# Greasy Helices, Positive Rim: Designing a Minibinder for a RelE/ParE-Family Toxin

The target is a RelE/ParE-family toxin from Flavobacterium sp., the toxin half of a bacterial toxin-antitoxin pair. Its chosen site mixes two kinds of chemistry. Target residues I17, Y20, L21, I29 and F33 offer a greasy helical surface, with I64 on a neighboring strand. Around them sit positive side chains, K24, R28, K36 and K65, and the polar N32. A binder has to bury the grease without leaving the charged and polar groups unanswered.

Target sequence: MRKVNFSETAVKNLEDIKFYLISKWAERIYENFKNKLKENINLIATNPEAFPKSDKNIFKCVLIKQITIFYRFNSTEIQILSLFDTRQNPLKINKIK

The starting design is an 81-residue minibinder. Its helix 4 lays L66, I70 and L73 over the greasy surface, while acids on helices 3 and 4 face R28 and K36.

Starting design: SREREIRRRKRAARRALEELEEKDFRSYDEVIAFLERYVGHLSPESRREAEELIRRLRRGEPPLGLALAIAQLILEDAAAD

In silico complex, binder last:
């Protein structure tokens, strides 16, 4: 089973999402997000080639609208690169960089 | 019956999720209009959450991408009830 690692960008993305959901909404909504993230990470770990490519050697797994897991992998590891497309139009997600 | 009402609410939430996935939303007004079409069909709790999101969108917050993510999380919870 490949080891799953989060990049600095992915950690920051996740922290921003968590902060907004917990501080501005309800913990129940954050728990739903967390469960979806866990399920999709498990799907990626099980068969990392099953999802579409975004670029050479970068794959994407849509988590929810506007939040897509971008990752790469090799024989031993899966690296979660970001939860947002770094090339995205900033006006779509103005406060999540 | 109560069972028919619950099924009706879940179906409405699923239709909303399909529309959310299929459409590109480019403005707060588009997200507001979307939520307003479905809010009356949701459970009381989900309706309150959607109405709060509408109020915040009218004030220009949160960022559009996060607003869409929150809308989806609200609707998925509504579909699971």
């Amino acid at each position: 089973m490949r080891k799953v690692n989060f990049s600095e960008t992915a950690v920051k993305n996740l922290e921003d999402i968590k902060f907004y959901l917990i501080s501005k909404w309800a913990e129940r909504i954050y728990e739903n997000f967390k469960n979806k993230l866990k399920e999709n990470i498990n799907l990626i770990a099980t068969n990392p080639e099953a999802f579409p490519k975004s670029d050479k050697n970068i794959f994407k797994c849509v988590l929810i609208k506007q939040i897509t897991i971008f990752y790469r992998f090799n024989s031993t590891e899966i690296q979660i690169l970001s939860l947002f497309d770094t090339r995205q139009n900033p006006l779509k997600i103005n406060k999540i960089k | 019956s109560r069972e028919r009402e619950i099924r009706r609410r879940k179906r409405a939430a699923r239709r909303a999720l399909e529309e959310l996935e299929e459409k590109d939303f480019r403005s707060y007004d588009e997200v507001i209009a979307f939520l307003e079409r479905y809010v009356g069909h949701l459970s009381p709790e989900s309706r309150r959450e959607a109405e709060e999101l509408i109020r915040r969108l009218r004030r220009g917050e949160p960022p559009l991408g996060l607003a869409l993510a929150i809308a989806q999380l609200i609707l998925e919870d509504a579909a699971a009830d």

All structures and all verdicts on binding below are computed; none has been measured. Each design is compared with the template, meaning the best design so far.

## 1. Does the length of an acid matter at the edge of helix 1?

E21D shortens an acid on the binder's helix 1. In the template, E21 only grazes the target's K65. The calculation sees no real difference, and the template stays. D21 keeps the same marginal contact, so a change of length here probably has little to act on.

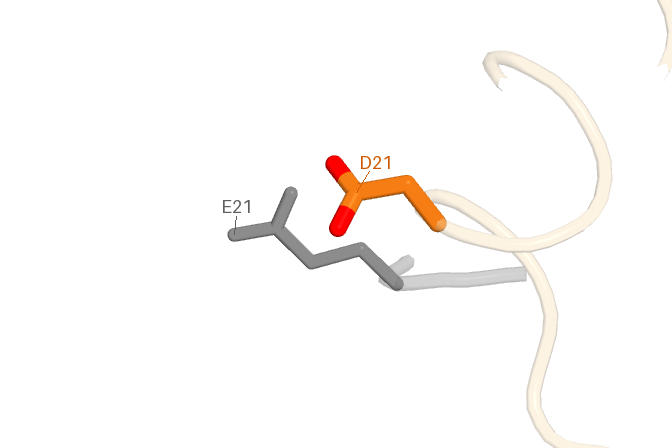
Close-up of E21D, with the old side chain in gray and the new one in orange; no target residue is close enough to be drawn. The close-ups each come from a single predicted structure, whose polar contacts are dashed; the text goes by what most predictions agree on, which may be fewer bonds.

## 2. Can an aromatic ring replace the arginine beside W25?

R56, on helix 3, lies against the target's K24 and W25, and its side chain hydrogen-bonds to the backbone of K24. R56Y puts a tyrosine there instead. By the score, the two designs are level, so R56 remains in the template. The model does not place Y56 reliably, which leaves the contacts unable to explain the tie.

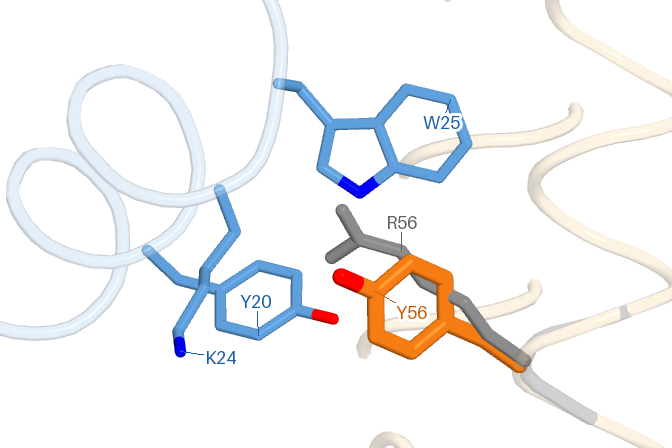
Close-up of R56Y laid onto the earlier design's pose, with the target's Y20, K24 and W25.

## 3. What if the charge at position 56 is reversed?

R56E swaps the same arginine, with its contacts to K24 and W25, for an acid. Again the predicted effect is close to nil, and the template is unchanged. E56 forms a salt bridge with K24, a natural pairing of opposite charges. That gain may roughly offset the lost arginine contacts.

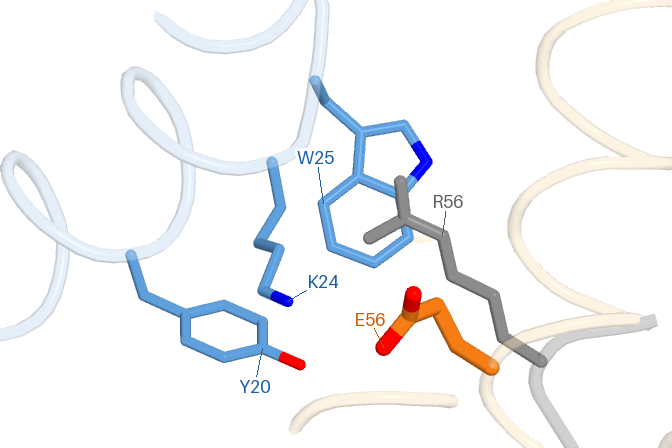
Close-up of R56E, with the target's Y20, K24 and W25.

## 4. Acid or amide next to R28?

D77, near the end of helix 4, makes a salt bridge with the target's R28. D77N keeps the size almost the same but removes the charge. The replacement is strongly favored by the calculation and becomes part of the template. N77 hydrogen-bonds to both the backbone of R28 and N32, and packs on R28. Since E45 and E49 also pair with R28, a neutral amide that serves two polar partners may be worth more here than another acid.

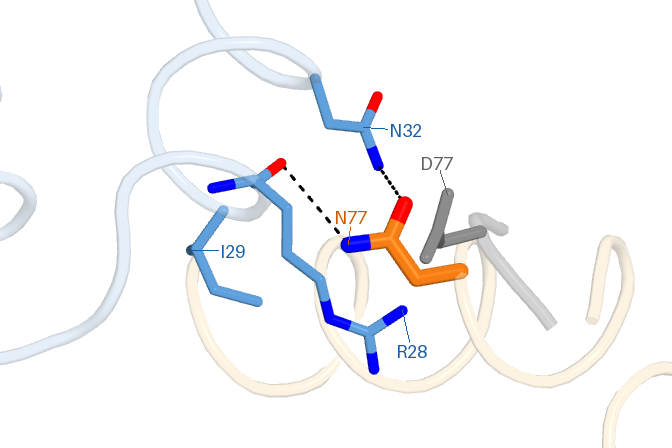
Close-up of D77N, with the target's R28, I29 and N32.

## 5. Can a residue away from the interface matter?

H41D changes a histidine on helix 2 that has no steady contact with the target. The new design is superior by the score, and D41 is carried forward. Yet D41 has no steady target contact either, so the modelled interface does not explain the gain.

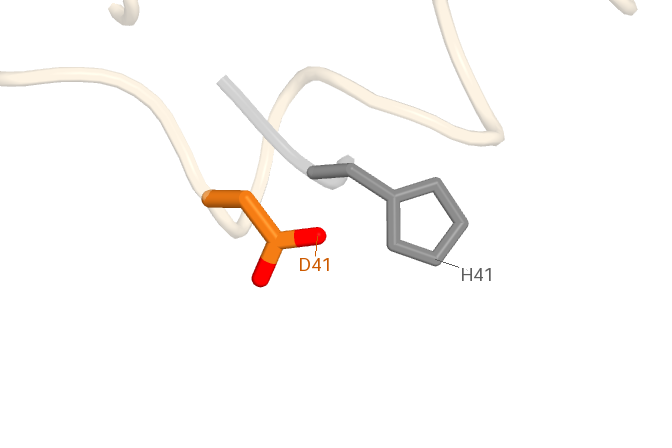
Close-up of H41D; no target residue is close enough to be drawn.

## 6. Will larger rings work around R28?

N77H + D81Y changes two neighbors of R28 together. In the template, N77 hydrogen-bonds to the backbone of R28 and to N32, while D81, in the loop at the end of the chain, makes a salt bridge with R28. The predicted effect is strongly negative, and both replacements are dropped. Neither new side chain is placed with confidence. The pair gives up an amide and an acid that both served R28, but the design cannot show which loss matters more.

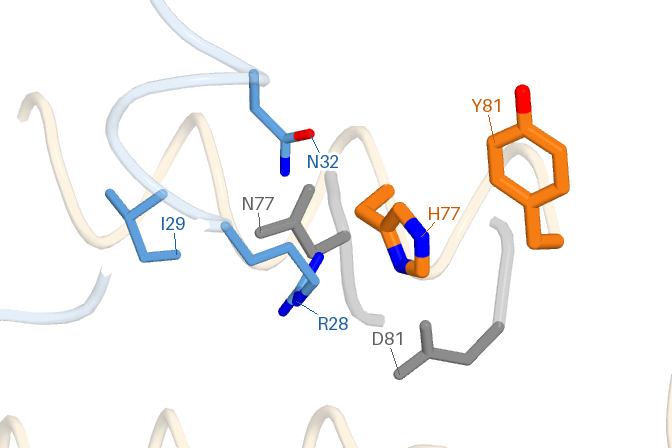
Close-up of N77H + D81Y, with the target's R28, I29 and N32.

## 7. Is an acid at 77 acceptable if helix 1 gains a positive charge?

E21K + N77D puts a lysine near the target's K65, where E21 makes only slight contact, and returns position 77 to aspartate in place of the doubly hydrogen-bonded N77. This design is far inferior by the score, so the template keeps E21 and N77. D77 regains its salt bridge with R28 and still hydrogen-bonds to N32, but the hydrogen bond to the backbone of R28 is gone. The result agrees with the earlier preference for asparagine, though K21, a positive charge near another, may share the blame.

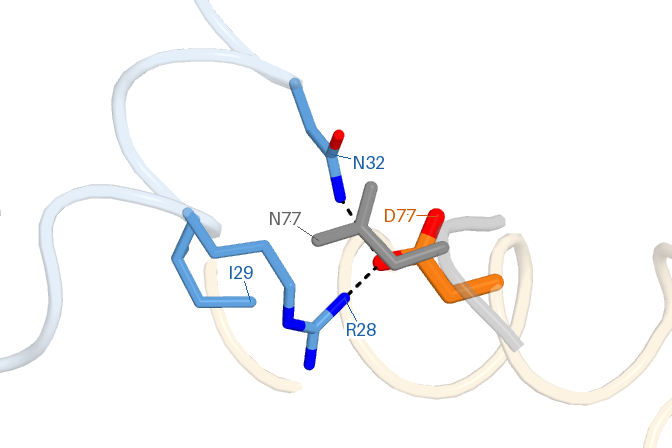
Close-up of N77D, with the target's R28, I29 and N32.

## 8. Can the acid on helix 3 be one carbon shorter?

E49 makes a salt bridge with R28, and E49D preserves the charge on a shorter side chain. The calculation disfavors it, and E49 stays. D49 still pairs with R28, so charge alone is not enough to hold the score. The shorter reach is a plausible reason.

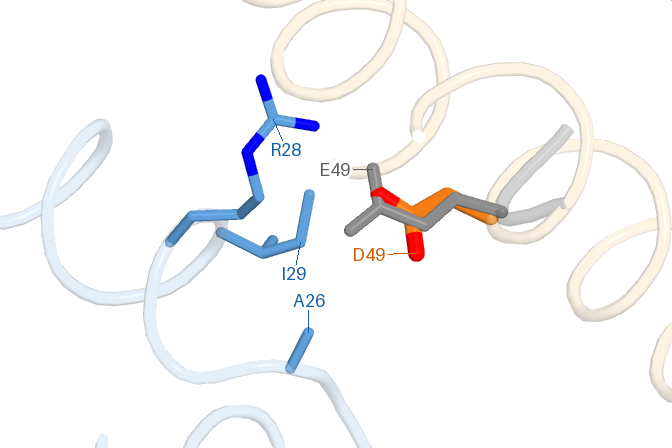
Close-up of E49D, with the target's A26, R28 and I29.

## 9. Does an aromatic ring suit the strand at I64?

Q72, on helix 4, packs on the target's I64, and its side chain hydrogen-bonds to the backbone of K65. Q72Y trades that amide for a ring. The predicted effect is positive, and Y72 joins the template. The ring still packs on I64 but loses the bond to K65, while the backbone of E21 now hydrogen-bonds to K65 and D24 forms a salt bridge with it. A larger, more greasy surface against isoleucine probably helps.

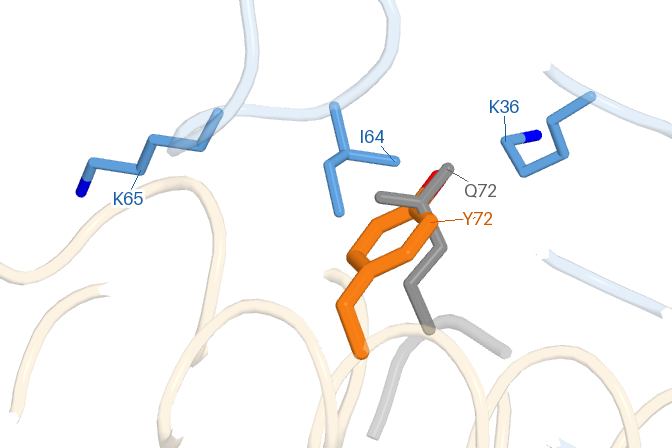
Close-up of Q72Y, with the target's K36, I64 and K65.

## 10. Can a proline and an arginine reshape helix 4?

G65P + Y72R stiffens the start of helix 4, where G65 lightly touches the target's Q66, and replaces the tyrosine packed on I64 with a charged chain. The outcome is inferior by the score, and the template is kept. P65 packs on Q66, but R72 finds no steady partner, and the contacts that E21, K23 and D24 made with K65 vanish. A positive chain has little to gain beside I64 and K65, though the proline could also contribute to the loss.

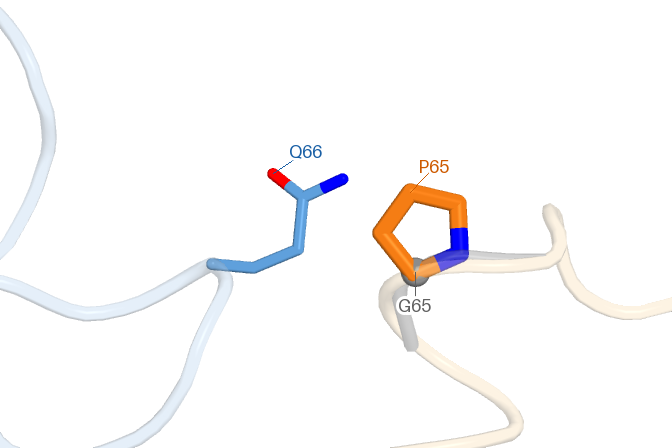
Close-up of G65P, with the old binder laid onto the new pose and the target's Q66.

## 11. Is a flexible side chain better over Y20?

E36R + L66M combines a change on helix 2, where E36 has no steady target contact, with one on helix 4, where L66 packs on the target's Y20. The calculation favors the pair, and both enter the template. M66 packs on I17 as well as Y20, while R36 still touches nothing steadily. Methionine's long, greasy chain may suit this patch, but the design does not separate its effect from that of R36.

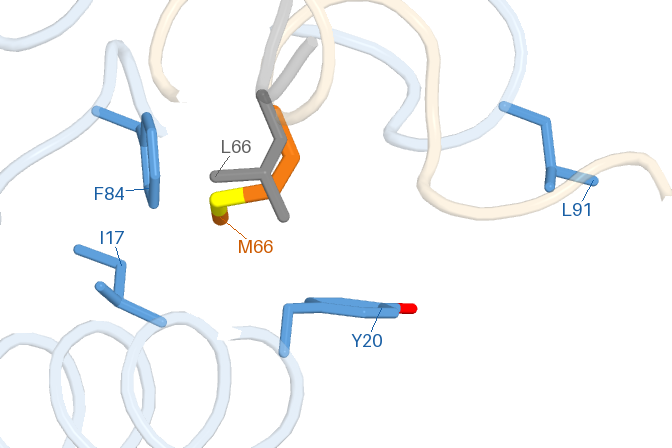
Close-up of L66M, with the target's I17, Y20, F84 and L91.

## 12. Can a big ring take over from the amide at 77?

N77Y replaces the asparagine that hydrogen-bonds to N32 and to the backbone of R28. The predicted effect is strongly negative, and N77 is retained. Y77 packs on R28, I29 and N32 but makes neither hydrogen bond, and the backbone of L73 also loses its bond to N32. More packing apparently does not repay the lost polar contacts.

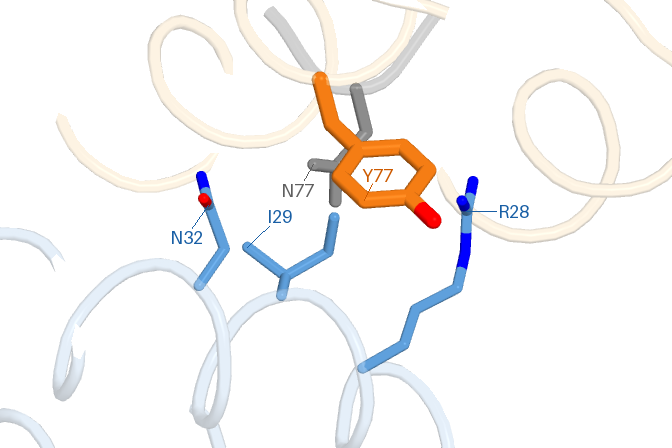
Close-up of N77Y, with the target's R28, I29 and N32.

## 13. How much bulk does the greasy center need?

L73 sits on helix 4 against the target's I29, N32 and F33, and its backbone hydrogen-bonds to N32. L73V keeps the side chain greasy but makes it smaller. By the score, this design falls far behind, and leucine stays. V73 has no reliable modelled position, so its contacts cannot be compared, but valine probably fills less of the space between I29 and F33.

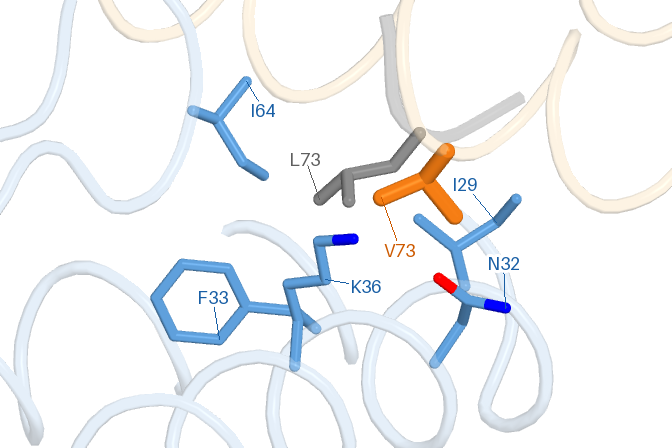
Close-up of L73V, with the target's I29, N32, F33, K36 and I64.

## 14. Does the loop after helix 1 care about charge?

D24I turns a loop acid into a greasy residue. In the current template, D24 has no steady contact with the target. The calculation rates the two designs about equal, and D24 remains. I24 makes no steady contact either, which fits the flat result.

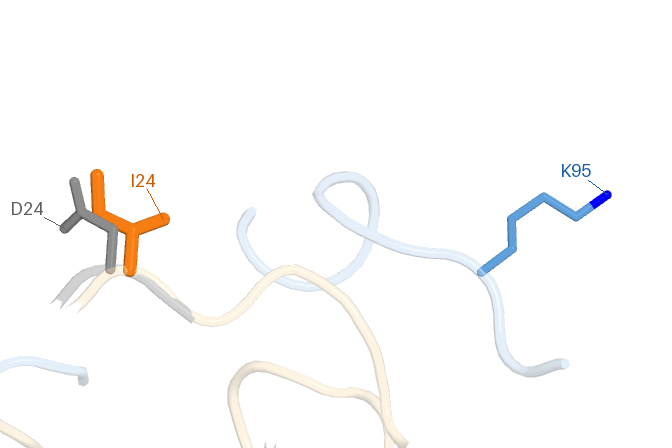
Close-up of D24I, with the target's K95.

## 15. Is a charge needed opposite K36?

E76, on helix 4, makes a salt bridge with the target's K36, packs on it, and hydrogen-bonds to N32. E76Q keeps nearly the same shape without the charge. It is disfavored by the calculation, and E76 stays. Q76 still packs on K36 and hydrogen-bonds to it, but the salt bridge and the bond to N32 are gone. Here a negative charge seems to suit the lysine better than an amide does.

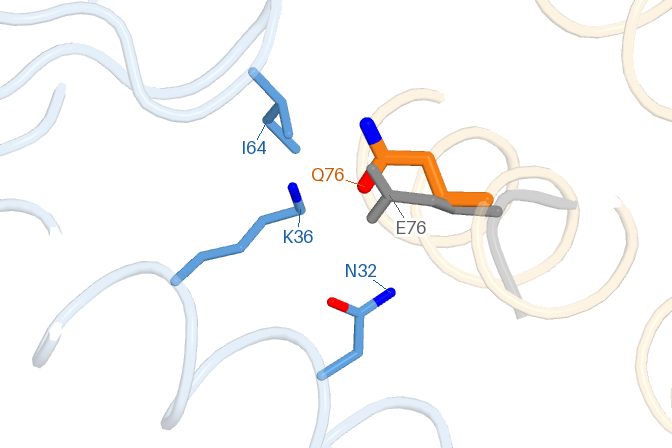
Close-up of E76Q, with the target's N32, K36 and I64.

## 16. Does the shorter acid at 49 fare differently on the newer template?

E49D returns, now beside M66, Y72 and N77. In this template, E49 both pairs with R28 and packs on I29. The shorter acid is inferior by a wide margin, and E49 is kept. D49 holds the salt bridge but no longer packs on I29, and I70 also loses its contact there. As before, the likely problem is reach rather than charge.

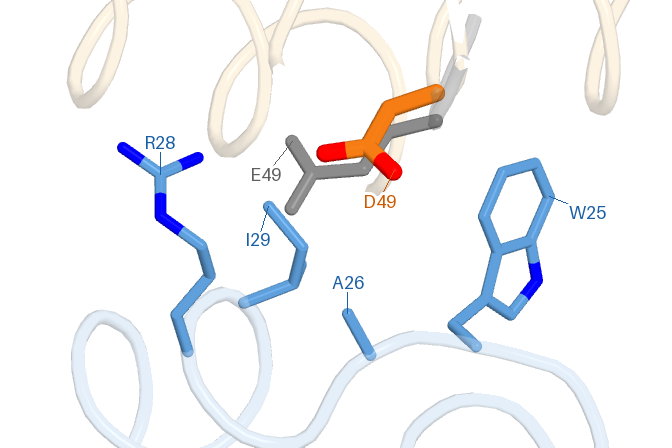
Close-up of E49D on the newer template, with the target's W25, A26, R28 and I29.

## 17. Can position 77 go without polar groups?

D41Y + N77V changes D41, which has no steady target contact, and replaces the N77 amide, with its bonds to N32 and the backbone of R28, by a small greasy side chain. The predicted effect is strongly negative, and neither replacement is adopted. V77 packs on R28 and N32 but cannot hydrogen-bond through its side chain. That loss is a likely cause, although Y41 may also play a part.

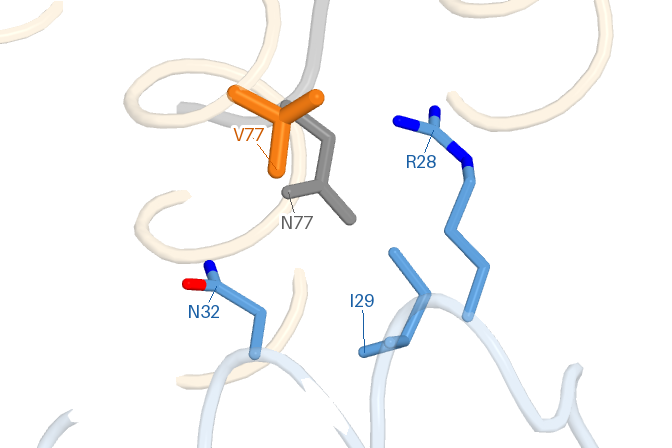
Close-up of N77V, with the target's R28, I29 and N32.

## The best design

The overall best is the design from section 11, which carries H41D, D77N, Q72Y, E36R and L66M. The calculation places it far ahead of the starting design, with a confidently modelled interface.

Best design: SREREIRRRKRAARRALEELEEKDFRSYDEVIAFLRRYVGDLSPESRREAEELIRRLRRGEPPLGMALAIAYLILENAAAD

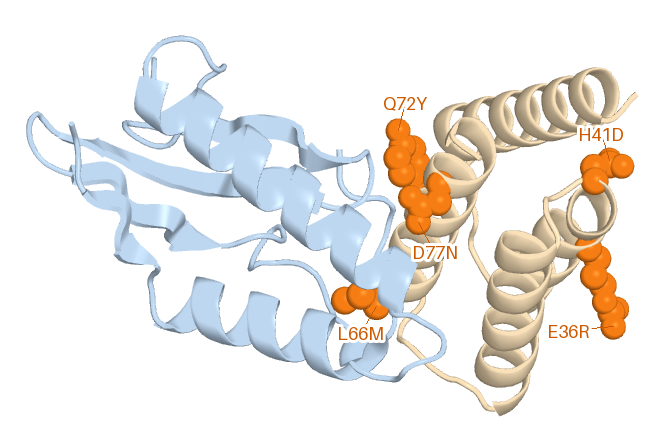
The whole complex, with the target in pale blue, the binder in pale orange, and the side chains that differ from the start shown as orange spheres.

## What this target wants from a binder

The predictions favor a helix that pairs a greasy face with precisely chosen polar ends. Position 77 is the clearest case: asparagine, bonded to N32 and the backbone of R28, outscores aspartate in a direct swap and tyrosine in another. Histidine and valine also fare badly there, though each came with a second change.

Charge is favored where it meets a lysine or arginine at the right length. Position 49 wants glutamate rather than aspartate for R28, and position 76 wants glutamate rather than glutamine for K36.

In the greasy center, position 73 wants leucine's full bulk against I29 and F33; valine is too little. Tyrosine at 72 suits I64 better than glutamine does, and arginine looks unsuitable, with the caveat that it was tried alongside a proline. Methionine at 66 is promising over I17 and Y20, but its benefit is not separated from that of R36.

Other positions are more forgiving. Position 56 accepts arginine, tyrosine or glutamate with little predicted change, as do position 21 with a shorter acid and position 24 with isoleucine. The gain from aspartate at 41 remains unexplained by contacts. The main things to avoid, then, are shortening the acid at 49, trimming the leucine at 73, and trading the amide at 77 for bulk or grease.